The target is a BolA-like protein from Filarioidea.

Target sequence: MNVTLQKKLEMALKPTHLSVEDFSDGCGLKFRLVIVSDSFDNKTTLASHRLVYDVLKEEMQAIHALEIKTYTPEKWNAIDESEKTKTVY

Starting antibody Fv, numbered sequentially along each chain: VH: QVQLVESGGGVVQPGRSLRLSCAASGFTLSDYDIHWVRQAPGKGLEWVALISYKGSRKYYADSVKGRFTISRDNSKNTVYLQVNTLRAEDTALYYCARERNGEYTLSGSNFDYWGQGTLVTVSS VL: QSVLTQPPSVSAAPGQMVTISCSGSSSDDEIYIFSWYQHLPGTAPKLLIYDNSNRPSGIPDRFSGSKSGTSVTLGITGLQTGDEADYYCGTYFSITQPLVFGGGTKLTVL

Predicted starting complex, target first:
């Protein structure tokens, strides 16, 4: 599942940074995503998250929880390094 | 009518250079990533290079890295591949292909339209 | 050397069905997202299947893609003489090498 998510997001969004964290437990599949892409230019957070859900439409049927953070490269580069450590998490 | 037309191939000696062109029509080139794929005589398809729709990302196969340079001019609806320091193993038919992409593509990446190819022959 | 292994050739009679297989060449070569291309000699390659099982507009439903574990298959039913071509599987590999092709399979319609 983790590799499938990574490949689908890379193909569709061509990110400059991508983090796929598996935090699944006995209750189901759970993932945290940090995605930095030009695809989020001029988009609201809601529109950006909808794009991610559309890319992962098939996988969402099996995922119990998905946490998403989306950034443009410009916004990502402006974030303080300590905040990037928390965001990746 | 979506069309890609490659040009700029020819017969050259090893160590020489060519500039290949991929002219697009029937679609907005600035919405698409463009790839170069080549086929050596009697061989299969080999991915060579890509340039993203904004031009901000460029990637190359290891076999051509440092020798080939991809670029785009969206105002001319054209993508270029500068092929430098050519070797005999670079002899191939070179195709350009578009990848369905842009800010809102859901189909994943694969090459829905290709050109007819331009032949590069590296011969001493 | 191709990362993806295809049989070099397959053949069948008009009206019959064939399958063309494609598999990874190493233990880590699971095929997660694949495509199929038809290449008639002297023409541009043509996309048949993308995102594992989707057909572009204009591709008839007698072409199908399927996946089982580390192997993928192109199915062609109702074979026609115009289906004689080379067929390539492709998969997304990585950001720095986004596409890898199989070695190709020559289909002969006898």

The structures and the effects of each sequence change are inferred from computational predictions, not measured.

L:I31V is predicted to be favorable for binding. In CDR-L1, the isoleucine has no steady contact, whereas the shorter valine rests against target T4, suggesting a better fit beside that helix. H:Y53 also gains contact with target D38. This variant becomes the working design.

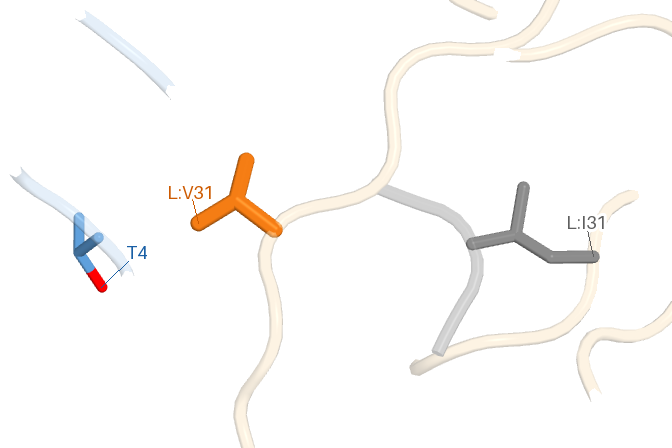
L:I31V beside target T4, with the old binder overlaid on the new pose, the old side chain gray, the new one orange and the target blue. Each close-up shows one of several predicted models, with close polar atoms joined by dashes; the text follows the consensus of the predictions, so the two can differ.

With H:E99Y + L:V31Y + L:I33F, the binder is a weaker predicted hit than the working design. In CDR-H3, tyrosine still touches target K14 but cannot keep the glutamate's salt bridge. In CDR-L1, L:Y31 loses target T4, while L:F33 extends its reach from target M11 to K7 and K8, and L:D29 picks up target V3. The added packing may not repay the lost charge pair, although the swaps cannot be judged separately. None is kept.

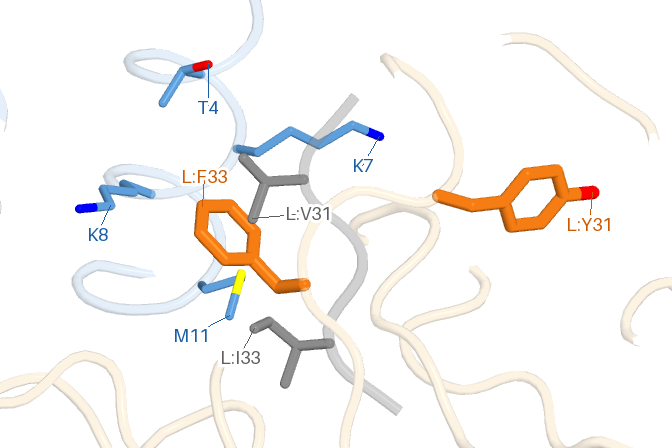
L:I33F and L:V31Y with target T4, K7, K8 and M11.

Upon H:Y104D, the complex is predicted to form less readily. This CDR-H3 tyrosine lies against target L51 and V55, whereas aspartate finds no steady partner. H:K54 gains a salt bridge to target E74, but that apparently does not offset the loss of hydrophobic contact with nothing in its place. The tyrosine stays.

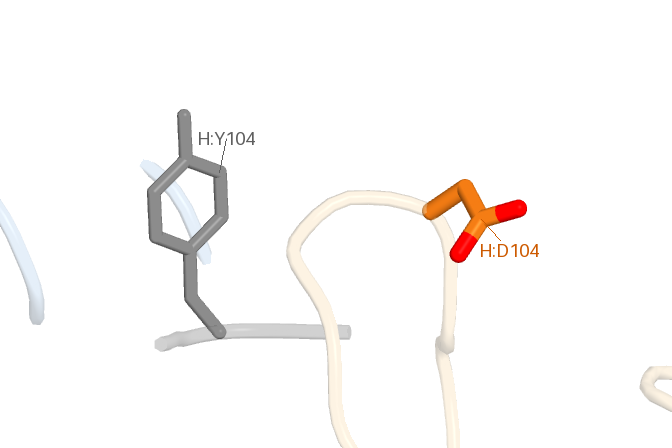
H:Y104D, with the old binder overlaid on the new pose and no target residue close enough to draw.

If the binder undergoes H:D33Y, its complex is expected to form far less readily. The CDR-H1 aspartate only grazes target K14, yet the tyrosine variant cannot be placed reliably on the target. Removing negative charge near the lysine, or crowding it with a ring, could be responsible. The swap is dropped.

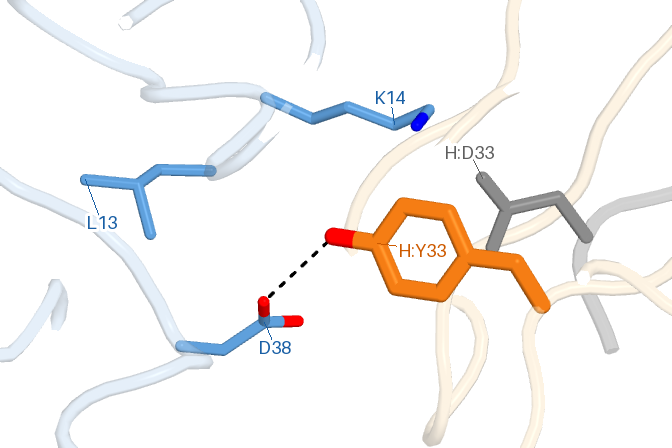
H:D33Y with target L13, K14 and D38.

The variant H:Y59D + H:T105V is predicted to bind far more weakly than the working design. H:Y59 in CDR-H2 lightly touches target T16, and H:T105 in CDR-H3 brushes target A12. With an added charge at one site and a hydroxyl removed at the other, no dependable pose emerges. Such faint contacts do not explain the loss, and both swaps are discarded.

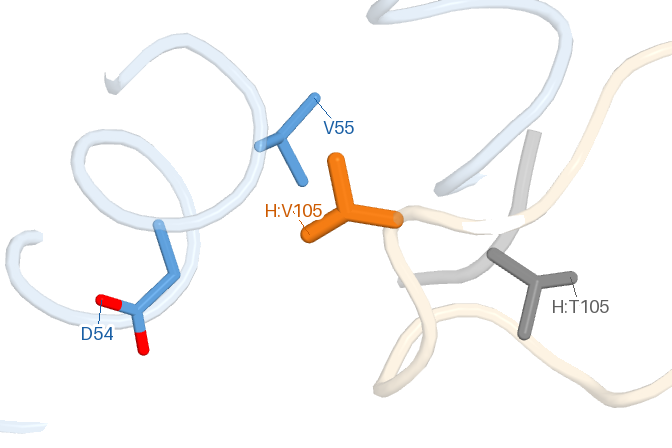
H:T105V with target D54 and V55.

H:D31S + H:L106V is favorable for predicted binding. Position H:31 in CDR-H1 has no steady contact before or after. In CDR-H3, the leucine only skims target K8 and A12, while valine settles against target K8 and M11, and H:Y104 gains contact with target S39. The compact, branched side chain plausibly fits this helix face better, though the pair does not isolate its effect. Both swaps enter the working design.

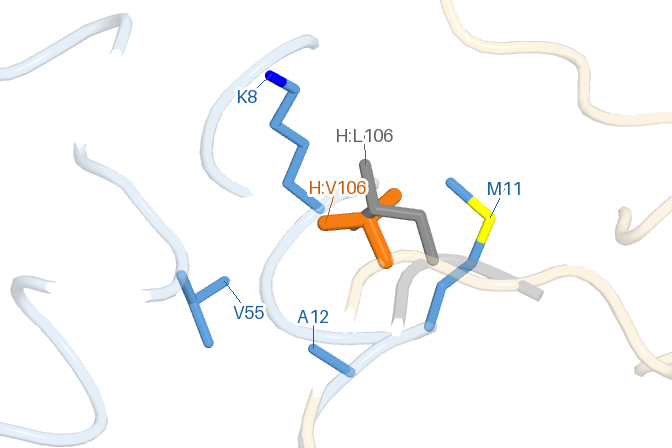
H:L106V with target K8, M11, A12 and V55.

Carrying H:Y104D in this new background, the binder is a much weaker predicted hit. The tyrosine now lies against target S39 and L51, and aspartate again engages nothing steadily. Contacts appear elsewhere: H:K54 forms a salt bridge with target D38, H:T105 meets target V55, and L:I95 meets target P15. These suggest a shifted binder that does not recover what the ring provides. The working design is unchanged.

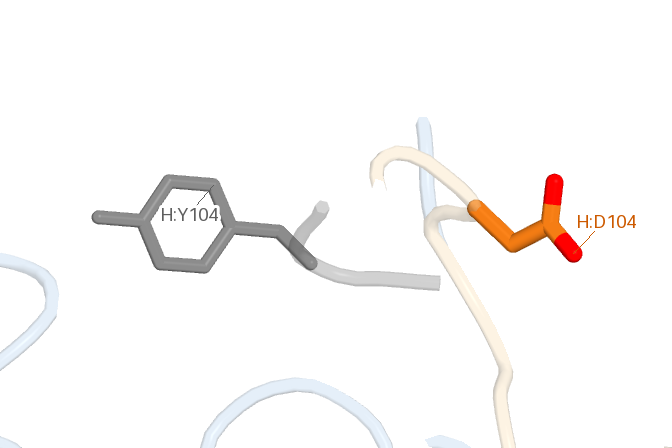
H:Y104D, with the old binder superposed on the new pose and no target residue near enough to show.

Upon H:Y104H + L:V31N + L:I95H, the modelled complex forms far less readily. Beforehand, H:Y104 contacts target S39 and L51, L:V31 contacts target T4, K7 and M11, and L:I95 in CDR-L3 contacts target E10. Afterward, the binding position is uncertain. Making these packing residues more polar together may remove too much nonpolar contact, but no single swap can be blamed. All are set aside.

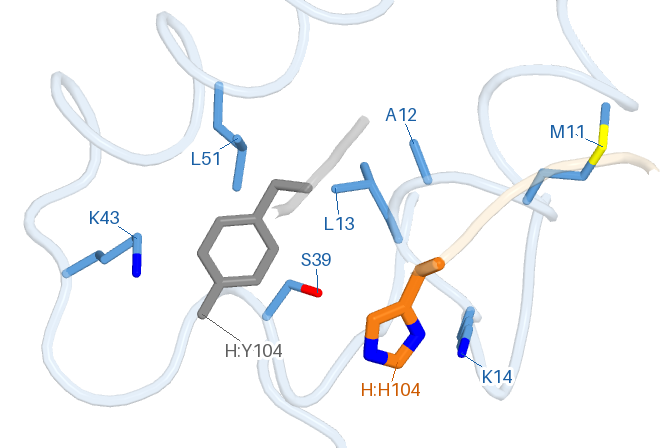
H:Y104H overlaid on the earlier design's pose, with target M11, A12, L13, K14, S39, K43 and L51.

If the binder undergoes H:N101P + H:Y104D + L:I33L, its complex is predicted to form more readily. This time H:D104 hydrogen-bonds to target S39 and keeps the contact with target L51. Position H:101 has no steady contact as either residue. L:L33 gives up the isoleucine's contact with target M11, while its neighbor L:Y32 gains target K7.

Since H:Y104D alone is unfavorable in both earlier predictions, its value appears to depend on its companions. Proline restricts the backbone and may shape CDR-H3 so that aspartate reaches the serine, but the light-chain swap could also contribute. All three carry forward.

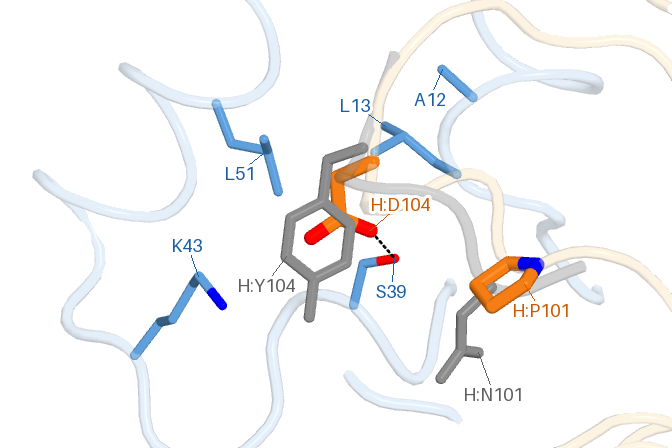
H:Y104D and H:N101P with target A12, L13, S39, K43 and L51.

The H:R57I variant is computed to bind far more weakly than the working design. The CDR-H2 arginine lies along target K14 and T16, where a loop leads into a strand, and isoleucine leaves no reliable pose. A short, branched side chain probably lacks the reach and polar tip suited to this surface. Arginine is retained.

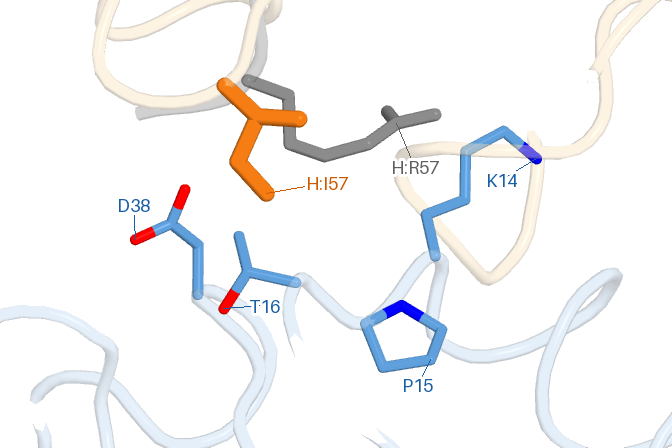
H:R57I overlaid on the earlier design's pose, with target K14, P15, T16 and D38.

L:L99A is predicted to be favorable for binding. Neither leucine nor alanine at this CDR-L3 position makes steady contact, though L:V31 gains target K8. The contacts do not directly explain the improvement; removing bulk may let nearby loops settle differently. The swap joins the working design.

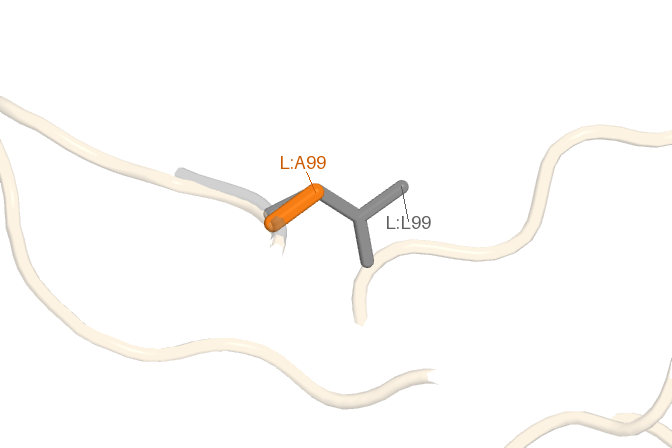
L:L99A, with no target residue close enough to draw.

With H:V106L, the binder is a far weaker predicted hit than the working design. Valine contacts target K8 and M11, whereas the restored leucine keeps only K8. H:Y53 gains target D38, without rescuing the result. This lone reversal supports a role for valine in the earlier paired gain, probably through its fit against the methionine. Valine stays.

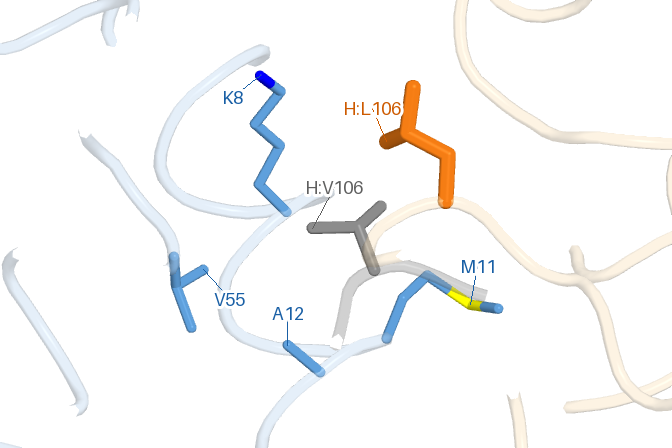
H:V106L with target K8, M11, A12 and V55.

Upon H:S107A + L:I95F, the complex is expected to form far less readily. H:S107 in CDR-H3 makes only glancing contact with target M11 and K14, and L:I95 rests on target E10. The variant has no trustworthy pose. Either the missing hydroxyl or the bulkier ring could disturb the fit, and neither swap is adopted.

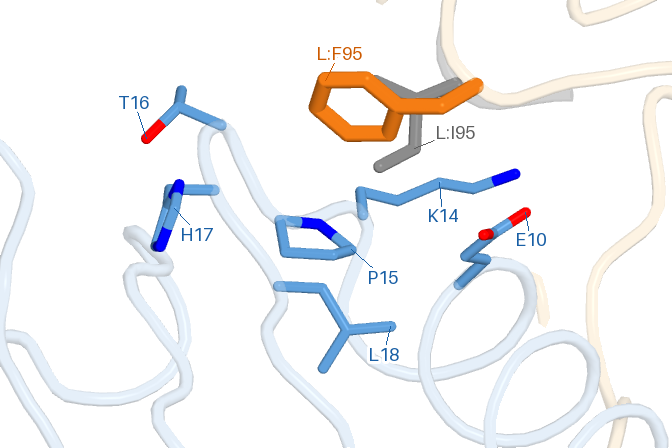
L:I95F overlaid on the earlier design's pose, with target E10, K14, P15, T16, H17 and L18.

If the binder undergoes H:K54N, its complex is predicted to form about as readily. The CDR-H2 lysine lies against target D38 and forms a salt bridge with target D41, while asparagine instead hydrogen-bonds to D38. One polar interaction seems able to replace another at this acidic patch. With no clear gain, lysine remains.

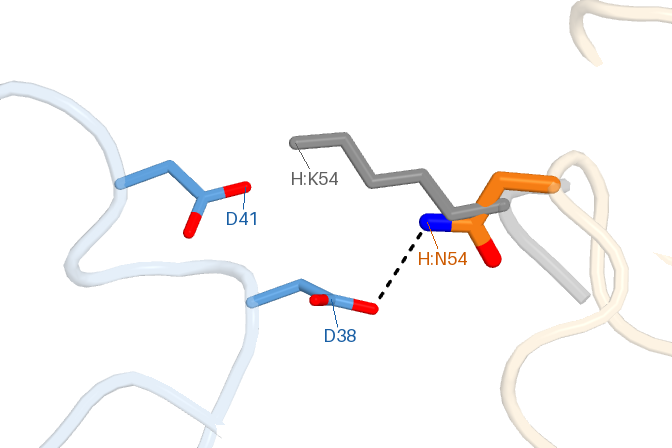
H:K54N with target D38 and D41.

The H:V106D variant is predicted to bind far more weakly than the working design. Valine's contacts with target K8 and M11 give way to an unresolved pose. Although a lysine is nearby, this site appears to want nonpolar packing, and burying a carboxylate against methionine would be costly. The swap is not kept.

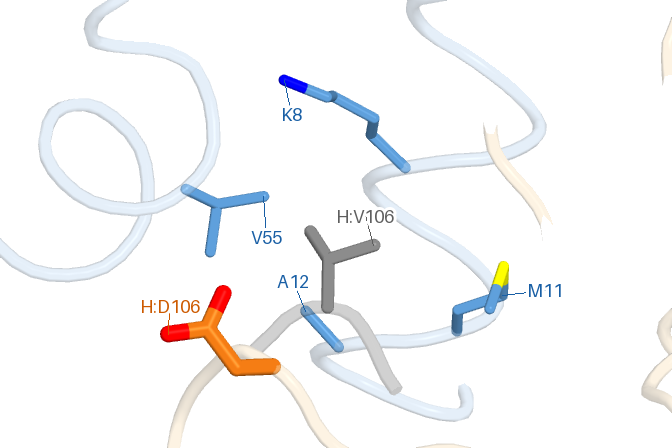
H:V106D with target K8, M11, A12 and V55.

H:D104T + H:S107Y + L:Y32F is strongly unfavorable for predicted binding. It replaces the aspartate that hydrogen-bonds to target S39 and touches L51, enlarges the serine beside target M11 and K14, and removes the hydroxyl from the CDR-L1 tyrosine on target K7. No credible pose results, so crowding and lost polar groups cannot be told apart as causes. The working design stands.

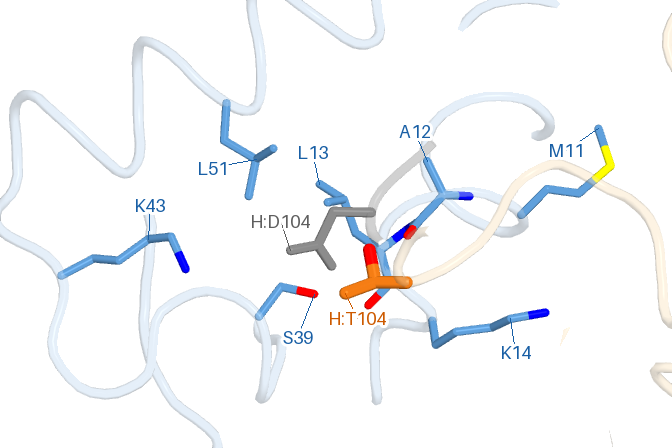
H:D104T overlaid on the earlier design's pose, with target M11, A12, L13, K14, S39, K43 and L51.

The best design overall carries H:D31S + H:N101P + H:Y104D + H:L106V + L:I31V + L:I33L + L:L99A. It has a confidently modelled interface and is predicted to bind far better than the starting antibody.

Final sequence: VH: QVQLVESGGGVVQPGRSLRLSCAASGFTLSSYDIHWVRQAPGKGLEWVALISYKGSRKYYADSVKGRFTISRDNSKNTVYLQVNTLRAEDTALYYCARERPGEDTVSGSNFDYWGQGTLVTVSS VL: QSVLTQPPSVSAAPGQMVTISCSGSSSDDEVYLFSWYQHLPGTAPKLLIYDNSNRPSGIPDRFSGSKSGTSVTLGITGLQTGDEADYYCGTYFSITQPAVFGGGTKLTVL

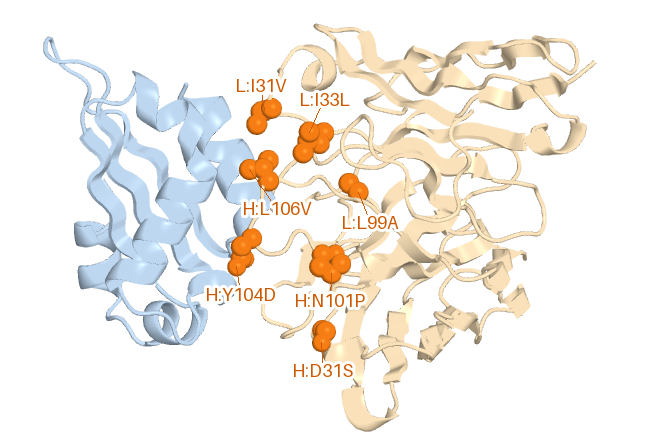
The whole final complex, with the target pale blue, the binder pale orange and side chains that differ from the start as orange spheres.

The predictions favor compact nonpolar side chains against the target helix bearing K7, K8, E10 and M11. H:V106 covers K8 and M11, L:V31 meets K7 and K8, and L:I95 meets E10. Aromatic residues complete this face: L:Y32 rests on K7, the L:F93 backbone hydrogen-bonds to K7, and L:Y92 hydrogen-bonds to E10 while lying against E10 and M11.

Beyond the helix, the favored contacts are more polar. Target K14 pairs with the negative charge of H:E99, and the long H:R57 spans K14 and T16. The acidic target D38 and D41 patch suits hydrogen-bond donors, with H:S56 bonding to D38 and either lysine or asparagine serving at H:54. At target S39 and L51, aspartate at H:104 is favored only in the company of H:N101P + L:I33L; without them, tyrosine fares better. Away from direct contact, a small alanine is preferred to leucine at L:99.

The clearest changes to avoid, according to the predictions, are leucine or aspartate at H:106, isoleucine at H:57 and tyrosine at H:33. Swaps at H:59, H:99, H:105, H:107, L:32 and L:95 fare poorly only as parts of combinations, so the case for preserving each of these residues is less certain.